# Substitutions in a minibinder against a BioF2-like acetyltransferase domain protein

Target sequence: MHEEKHPGGLDEQLRSWFAYQDRRRELRAAARRFRAAYLAGRTREEGTISPHLVYLLGFLKRSRALARLSYVGGDGLVHRQRLVELYELDSPHFWVYDLGGPDADAGRNRTGRLVRVAGWRTILLRPLVFQTFRPRKDVVERIARLRGREAKRKVRRLMHSLDRRRRGIF

Starting binder sequence: SYSIEELEAFYKDTEADLENAKENLEFIATLVSRAEAAGNSELAANFKADYEDTKKEIKQYEERLEQIAAAIEKKRRQ

Modelled complex:
Amino acid sequence: MHEEKHPGGLDEQLRSWFAYQDRRRELRAAARRFRAAYLAGRTREEGTISPHLVYLLGFLKRSRALARLSYVGGDGLVHRQRLVELYELDSPHFWVYDLGGPDADAGRNRTGRLVRVAGWRTILLRPLVFQTFRPRKDVVERIARLRGREAKRKVRRLMHSLDRRRRGIF
Amino acid sequence: SYSIEELEAFYKDTEADLENAKENLEFIATLVSRAEAAGNSELAANFKADYEDTKKEIKQYEERLEQIAAAIEKKRRQ
Repeated sequence: MHEEKHPGGLDEQLRSWFAYQDRRRELRAAARRFRAAYLAGRTREEGTISPHLVYLLGFLKRSRALARLSYVGGDGLVHRQRLVELYELDSPHFWVYDLGGPDADAGRNRTGRLVRVAGWRTILLRPLVFQTFRPRKDVVERIARLRGREAKRKVRRLMHSLDRRRRGIF
Repeated sequence: SYSIEELEAFYKDTEADLENAKENLEFIATLVSRAEAAGNSELAANFKADYEDTKKEIKQYEERLEQIAAAIEKKRRQ
């Protein structure tokens, strides 16, 4: 895993600690609760997202910390130890830029892949609190476009259903 | 420029991070066991690699505790 090295020395670790000291206990508690919920099978209900996972994602979004993510993709395969940049929480999904897996732990994969992850298919999310990223403008714009199209499709489907119901019933 | 009290609070918080990492190690060990029980040896091997990486993280927390302790000792001699 990439997180075994920290940029700078003790001084940088202290600065990071002071920046997040009031949340560190809550992060550990959320991680513990998510692990317990996952092992108990309580995180896999389709269309849902564990509140403990939401807490961890909220921290990542605010801090711009990198993370290690393991999840089941739409392909049914387990994608483990992905080094990710979290961009957006769109409950019960979230958007990450996947920079690479375990084989890329020695370095950063500059060519990544935008992935929409289902909260109920998430196995492990582990913040790398000492490693941050700058948001990529093109990724932000791509997410906004993709979310906009999906929102428009949902409204259109709802309007067509309501219109059909009015005509058909009444 | 950090006080002894601040360094001690950081030490205690780092001890909690170490404990959390040990809990994560146990979680990964459980994932390995479940993958083996399911006959998925490739997934089990992948989680075993995660297990080893987590052991390295634990060692890094242990080293950080030593660094903080040394900083506290140095500050107390001033």

## The site

The target was a BioF2-like acetyltransferase domain-containing protein from Candidatus Coatesbacteria, and the sequence above may be a single domain of it. The binder was a 78-residue minibinder with two helices. All structures and outcomes here came from computational prediction, and none was measured.

In the starting model, the binder's N-terminal end lay against target Leu14, Trp17 and Phe18. Binder helix 1 then ran past a cluster of target arginines (Arg24, Arg28, Arg32 and Arg35) and reached target Tyr38 and Leu39. Helix 2 returned past target Val78, Arg80, Gln81 and Arg126. Each mutant was made from, and compared with, the best design at that point, called the parent.

## The target's arginines and the edges of the site

Taken on its own, Asp13→Glu appeared to disfavor binding in the prediction. Binder Asp13, in helix 1, had formed salt bridges with target Arg24 and Arg28, and had both packed against and hydrogen-bonded to target Trp17. Glutamate kept the packing and the Arg28 bridge, but lost the hydrogen bond and exchanged Arg24 for target Arg25. Since the charge was unchanged, the extra methylene probably put the carboxylate in a less useful place. Asp13 stayed.

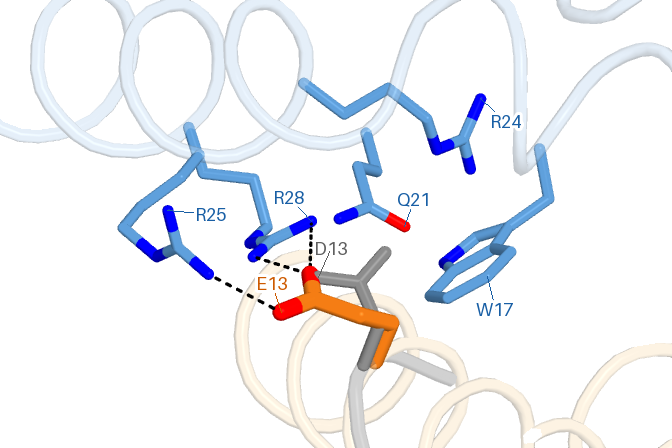
Binder Asp13→Glu, with the old side chain in gray, the new one in orange, and target Trp17, Gln21, Arg24, Arg25 and Arg28 in blue. Throughout, dashed lines are the polar contacts of just the one model drawn; the text follows the consensus of the predictions, so the two can differ.

Binding after Ala49→Glu was predicted to be stronger. The alanine, in binder helix 2, had only grazed target Arg80, whereas glutamate formed a salt bridge with it. A longer, negatively charged side chain apparently made use of a positive charge that was already close by. This mutant became the parent.

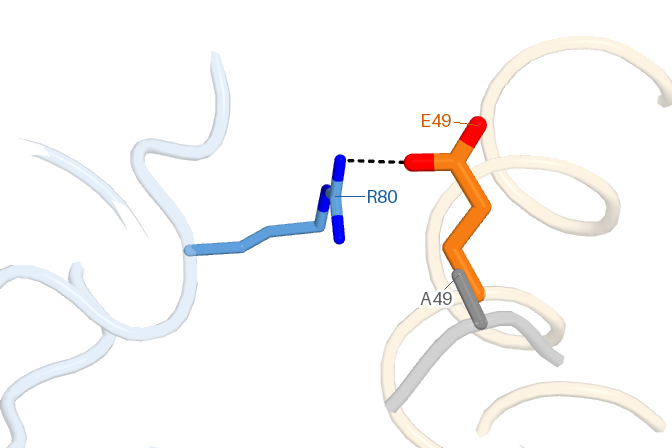
Binder Ala49→Glu beside target Arg80.

The variant carrying Glu23→Lys and Ala71→Gly lost a great deal of predicted affinity, and it could not be placed reliably on the target. In the parent, binder Glu23 had paired with target Arg32 and Arg35, while binder Ala71 had made only marginal contact with target Leu10. Lysine would bring a positive charge up to two arginines, and glycine could loosen helix 2. Either might have contributed, and neither was kept.

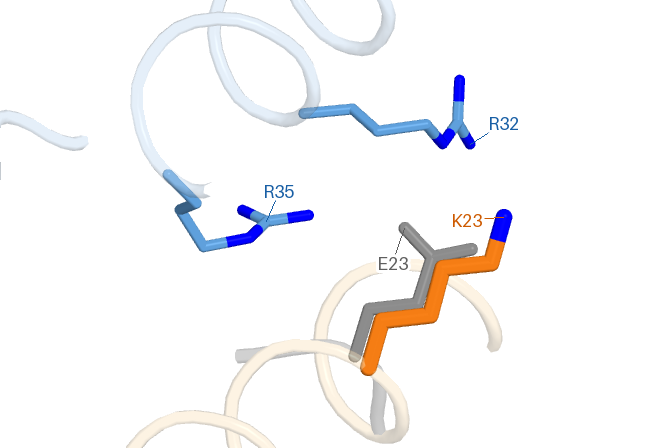
Binder Glu23→Lys near target Arg32 and Arg35, with the mutant superimposed on the parent's pose.

For Asp53→Leu, the model expected binding to hold about level. Binder Asp53, in helix 2, had scarcely reached target Pro102. Leucine packed against that proline, but elsewhere binder Phe27 lost its contact with target Leu124. The gain and loss may have offset each other, or both may have been minor. The parent was unchanged.

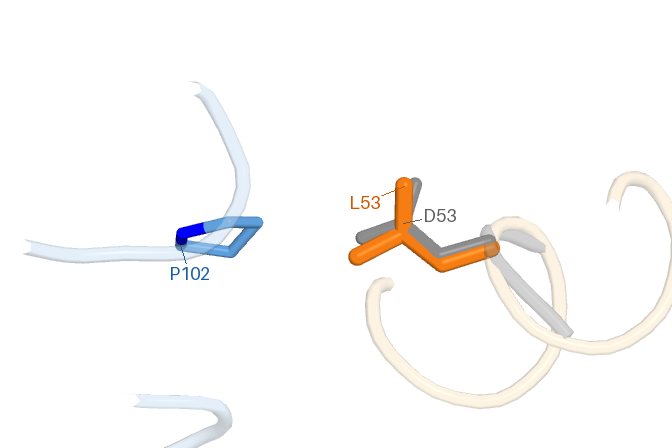
Binder Asp53→Leu next to target Pro102.

By itself, Tyr2→Phe appeared to be roughly binding-neutral in the model. Tyr2, in the binder's N-terminal loop, had rested on target Leu14 and Phe18. Phenylalanine kept both contacts and added target Asp11, while binder Phe27 again came away from target Leu124. This suggested that the tyrosine hydroxyl added little to what the ring supplied. The substitution was not carried forward.

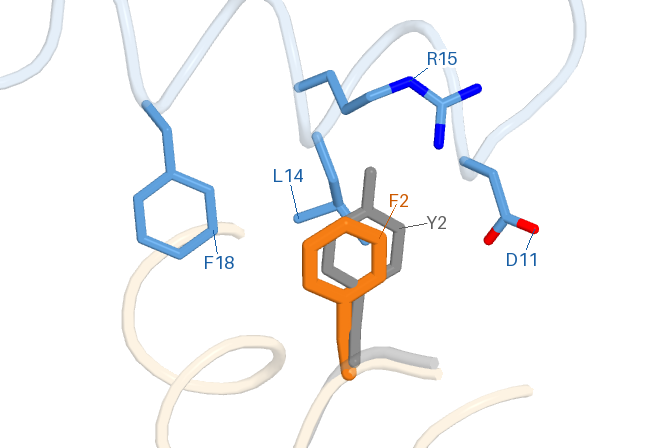
Binder Tyr2→Phe among target Asp11, Leu14, Arg15 and Phe18.

## Around the turn between the binder's helices

Predicted binding after Asn46→Gln was stronger. At this position early in binder helix 2, both residues packed against target Arg80 and made a backbone hydrogen bond with it. The longer amide side chain may have fitted the arginine more comfortably, but the contacts did not explain the gain. Gln46 joined Glu49 in the parent.

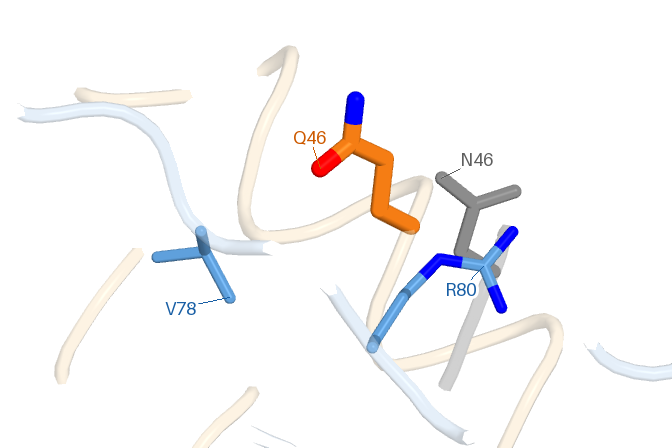
Binder Asn46→Gln with target Val78 and Arg80.

The Leu31→Pro variant suffered a large loss of predicted affinity. Binder Leu31 had packed against target Tyr38, and with proline there the model found no dependable arrangement of the complex. Proline lacks the backbone NH needed for helical hydrogen bonding, so it probably distorted helix 1 as well as removing the leucine's packing surface. Leu31 was retained.

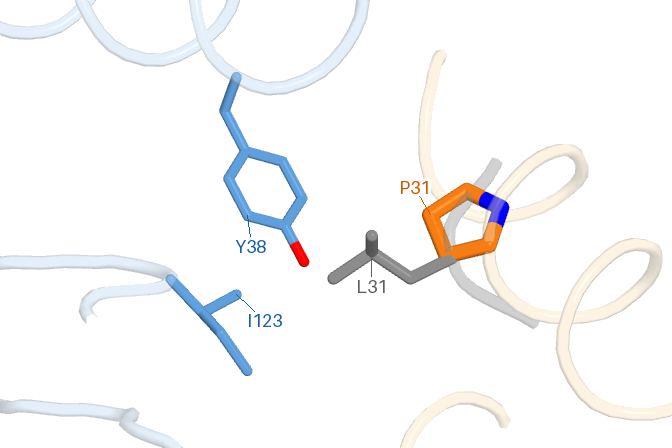
Binder Leu31→Pro near target Tyr38 and Ile123, with the mutant superimposed on the parent's pose.

## The acidic face of helix 1 and the start of helix 2

For Asp17→Gly combined with Leu43→Val, the model expected binding to fall steeply. Binder Asp17 had bridged target Arg24 and Arg28, whereas glycine only brushed Arg28. Valine at binder position 43 still packed against target Val78, although binder Asp50 stopped packing against target Arg80. The missing salt bridges and a more flexible helix 1 seemed the likeliest causes, but the substitutions were not tested separately. Both were discarded.

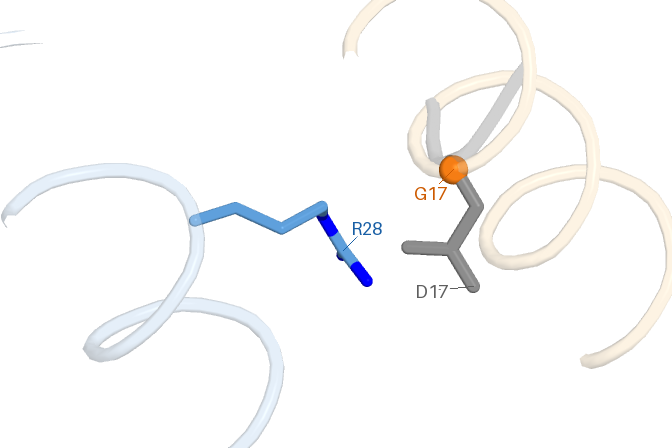
Binder Asp17→Gly beside target Arg28, with the parent superimposed on the mutant's pose.

Tried alone in the parent that now carried Gln46 and Glu49, Asp13→Glu again appeared to disfavor modelled binding. Binder Asp13 had paired with target Arg24 and Arg28, while glutamate paired only with Arg28 and leaned on target Trp17. Binder Ala9 also lost its contact with Trp17, and binder Phe27 its contact with target Ile123. The Arg24 bridge thus disappeared in both backgrounds, suggesting that the shorter acid fitted these arginines better. The parent kept Asp13.

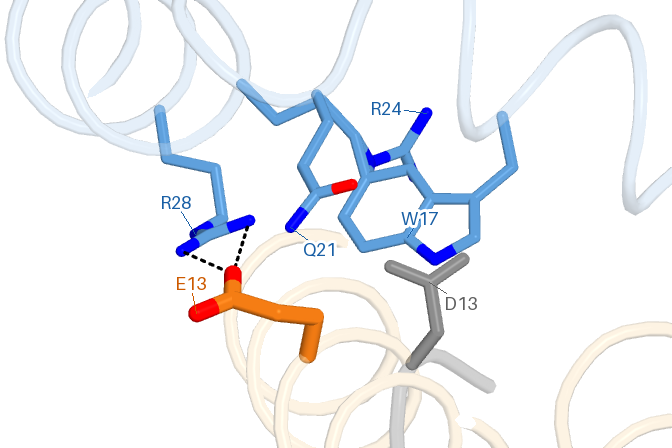
Binder Asp13→Glu with target Trp17, Gln21, Arg24 and Arg28.

Binding after Gln46→His was computed to be weaker. Histidine still lay against target Arg80, but the backbone hydrogen bond seen with binder Gln46 was gone. Asparagine and glutamine had both supported that bond, so the bulkier, rigid ring may have disturbed the local geometry. Gln46 remained.

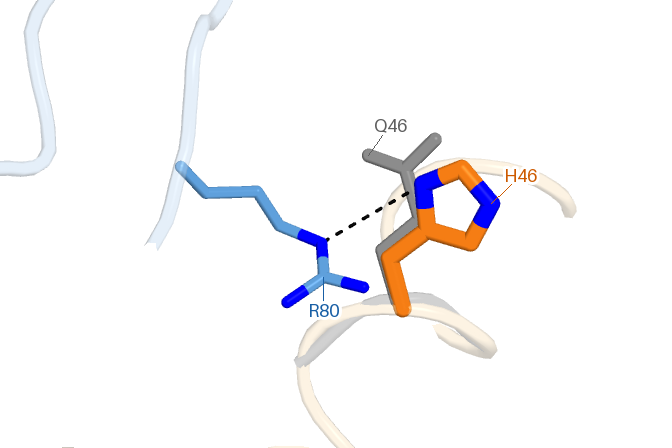
Binder Gln46→His beside target Arg80, with the parent overlaid on the mutant's pose.

The Glu23→Gln variant lost much of its predicted affinity. Binder Glu23 had formed salt bridges with target Arg32 and Arg35, and glutamine managed only a hydrogen bond to Arg35. Binder Phe27 also lost contact with target Ile123. Because the two side chains are nearly the same size, the result pointed to the negative charge as the important feature, in keeping with the earlier double mutant containing Lys23. Glu23 stayed.

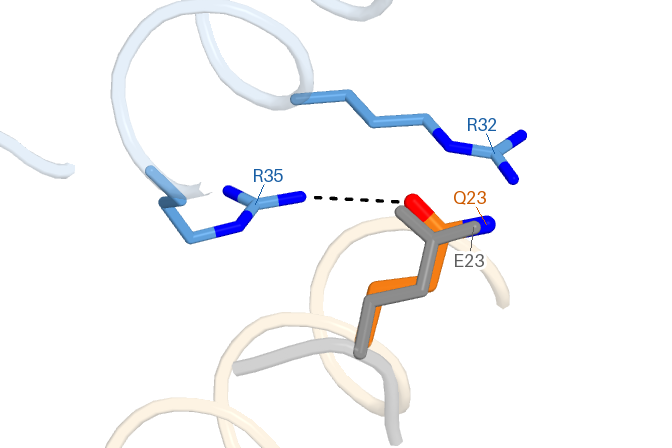
Binder Glu23→Gln facing target Arg32 and Arg35.

For Leu43→Trp, the model expected binding to fall. Binder Leu43 had packed against target Val78, and tryptophan reached target Val72 as well. Binder Phe47 also gained packing against target Ile123, and binder Asp53 a salt bridge with target Arg80. These added contacts did not account for the decline, though the large indole may have been awkward to accommodate. The mutant was dropped.

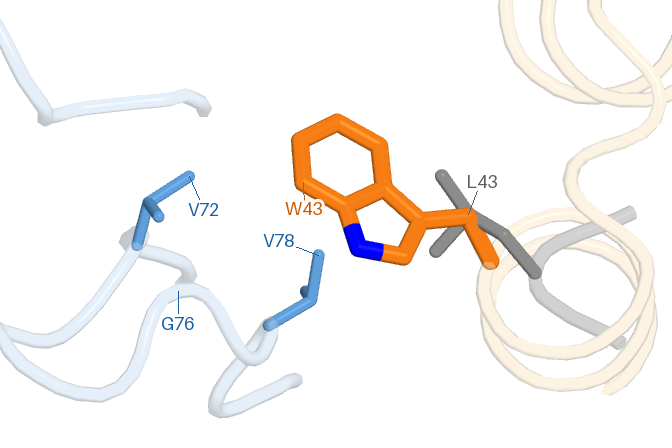
Binder Leu43→Trp near target Val72, Gly76 and Val78.

On its own, Asp13→Ala appeared to disfavor binding strongly in the prediction. Alanine packed against target Trp17 and Phe130 but could not replace the salt bridges to target Arg24 and Arg28, and the binder shifted. Binder Ala16 lost its packing against Arg28 and binder Asp17 its bridge to it, while binder Phe10 moved from Trp17 to Phe130. New contacts from binder Asn24 to target Arg35 and Leu124 evidently did not compensate. Together with the glutamate mutants, this suggested that both the charge and the length of Asp13 helped hold helix 1 in place. The parent was retained.

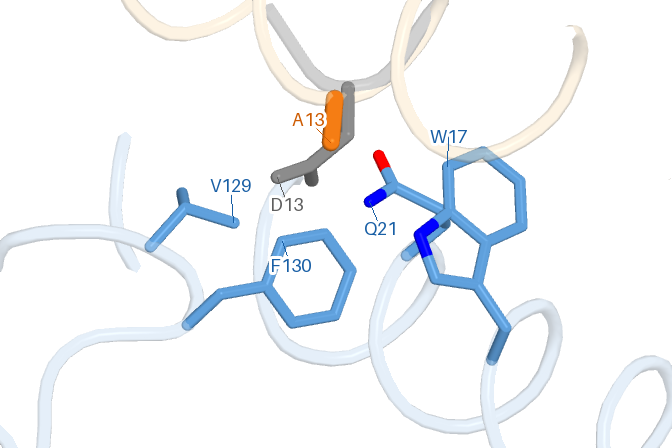
Binder Asp13→Ala with target Trp17, Gln21, Val129 and Phe130, the parent being overlaid on the mutant's pose.

## Around target Tyr38, Ile123 and Arg126

Binding after Leu31→Arg was predicted to be far weaker. Arginine kept the leucine's packing against target Tyr38 and added a hydrogen bond to it, but the binder moved. Binder Asp13 switched from target Arg24 to Arg25, binder Phe27 left target Ile123, and binder Arg34 lost its hydrogen bond to the backbone of target Leu39. A long, positive side chain probably fitted poorly at this nonpolar spot on an arginine-rich target. Leu31 was kept.

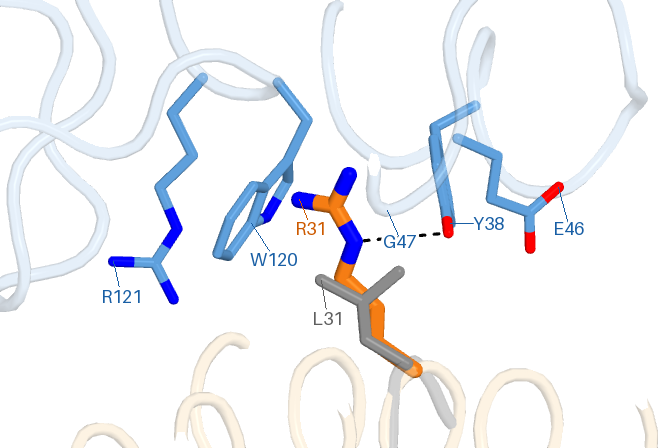
Binder Leu31→Arg near target Tyr38, Glu46, Trp120 and Arg121, with the parent overlaid on the mutant's pose.

The Glu57→Gln variant kept about the same predicted affinity. Binder Glu57, in helix 2, had formed a salt bridge with target Arg126, which glutamine hardly contacted. This bridge therefore seemed to contribute little, whereas the same substitution had been very costly at binder position 23. The parent was left as it was.

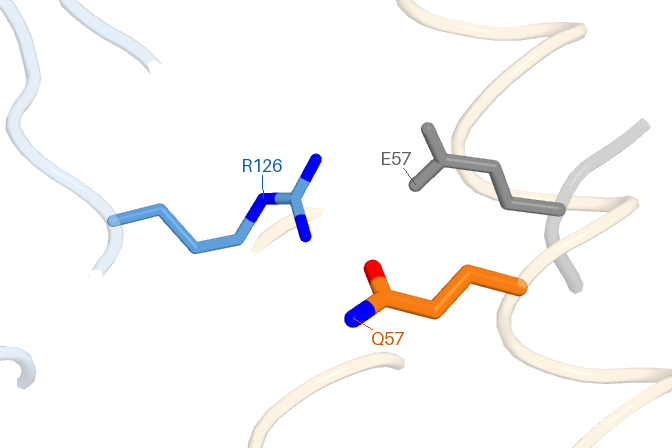
Binder Glu57→Gln beside target Arg126.

For Asn20→Asp together with Phe47→Trp, the model expected binding to rise. In helix 1, binder Asp20 kept the packing against target Arg28 and turned a hydrogen bond with target Arg35 into a salt bridge. In helix 2, binder Phe47 had only skimmed target Val78, whereas tryptophan packed against target Val78, Arg80 and Ile123. Binder Asp50 gave up its own packing against Arg80. Better charge pairing and fuller packing were both plausible causes, and their shares could not be separated. The double mutant became the parent.

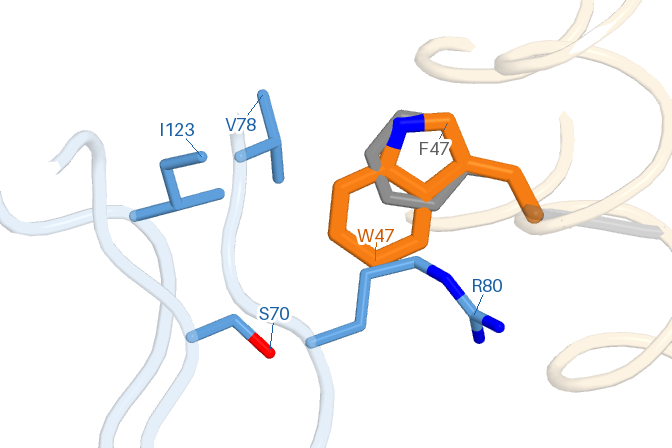
Binder Phe47→Trp among target Ser70, Val78, Arg80 and Ile123, with the parent overlaid on the mutant's pose.

Taken together, Phe27→Tyr and Trp47→Ser appeared to disfavor binding in the model. Binder Tyr27 kept the packing against target Arg35, Tyr38 and Leu39, lost target Leu124, and hydrogen-bonded to the backbone of target Ile123. Binder Ser47 lost the tryptophan's packing and made only faint contact with target Arg80. Elsewhere, binder Asp20 gained a bridge to target Arg126, and binder Ile28 and Leu31 gained packing against target Leu124 and Tyr38, respectively. Removing the indole may have outweighed these gains, but a cost from the tyrosine could not be excluded. Neither substitution was kept.

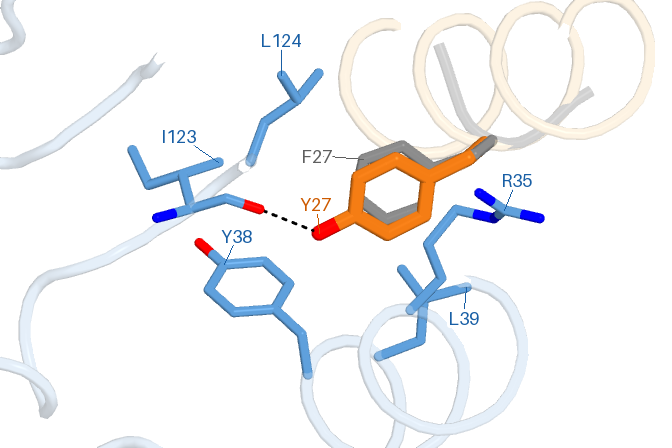
Binder Phe27→Tyr with target Arg35, Tyr38, Leu39, Ile123 and Leu124.

## The whole interface

The best design carried Asn20→Asp, Asn46→Gln, Phe47→Trp and Ala49→Glu. Its predicted binding was far better than that of the starting design, and its interface was modelled with confidence.

Final binder sequence: SYSIEELEAFYKDTEADLEDAKENLEFIATLVSRAEAAGNSELAAQWKEDYEDTKKEIKQYEERLEQIAAAIEKKRRQ

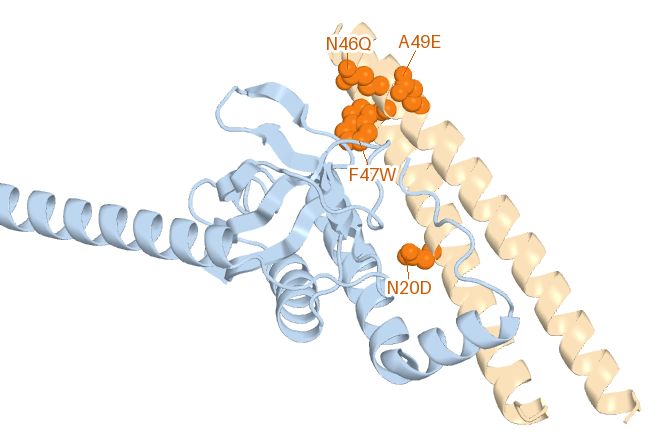
The final complex, with the target in pale blue, the binder in pale orange, and the side chains that differ from the start as orange spheres.

The predictions favored a binder with an acidic face on helix 1, where Asp13, Asp17, Asp20 and Glu23 met target Arg24, Arg28, Arg32 and Arg35. The evidence was clearest at binder position 13, which preferred the short aspartate, and position 23, which appeared to need its negative charge. Support for Asp17 and Asp20 came only from double mutants. Nonpolar packing flanked this face, with binder Phe10 against target Leu14 and Trp17 and binder Phe27 against target Tyr38 and Leu39, although neither phenylalanine was tested alone.

On helix 2, the predictions favored surrounding target Arg80 with glutamine at binder position 46 and glutamate at 49. They probably also favored a large aromatic side chain at 47, reaching target Val78 and Ile123. The substitutions tried at binder positions 2, 53 and 57 made little difference. The changes to avoid, according to the models, were neutralizing the acids that faced the arginine cluster, lengthening binder Asp13, and placing proline or arginine at binder position 31, tryptophan at 43 or histidine at 46.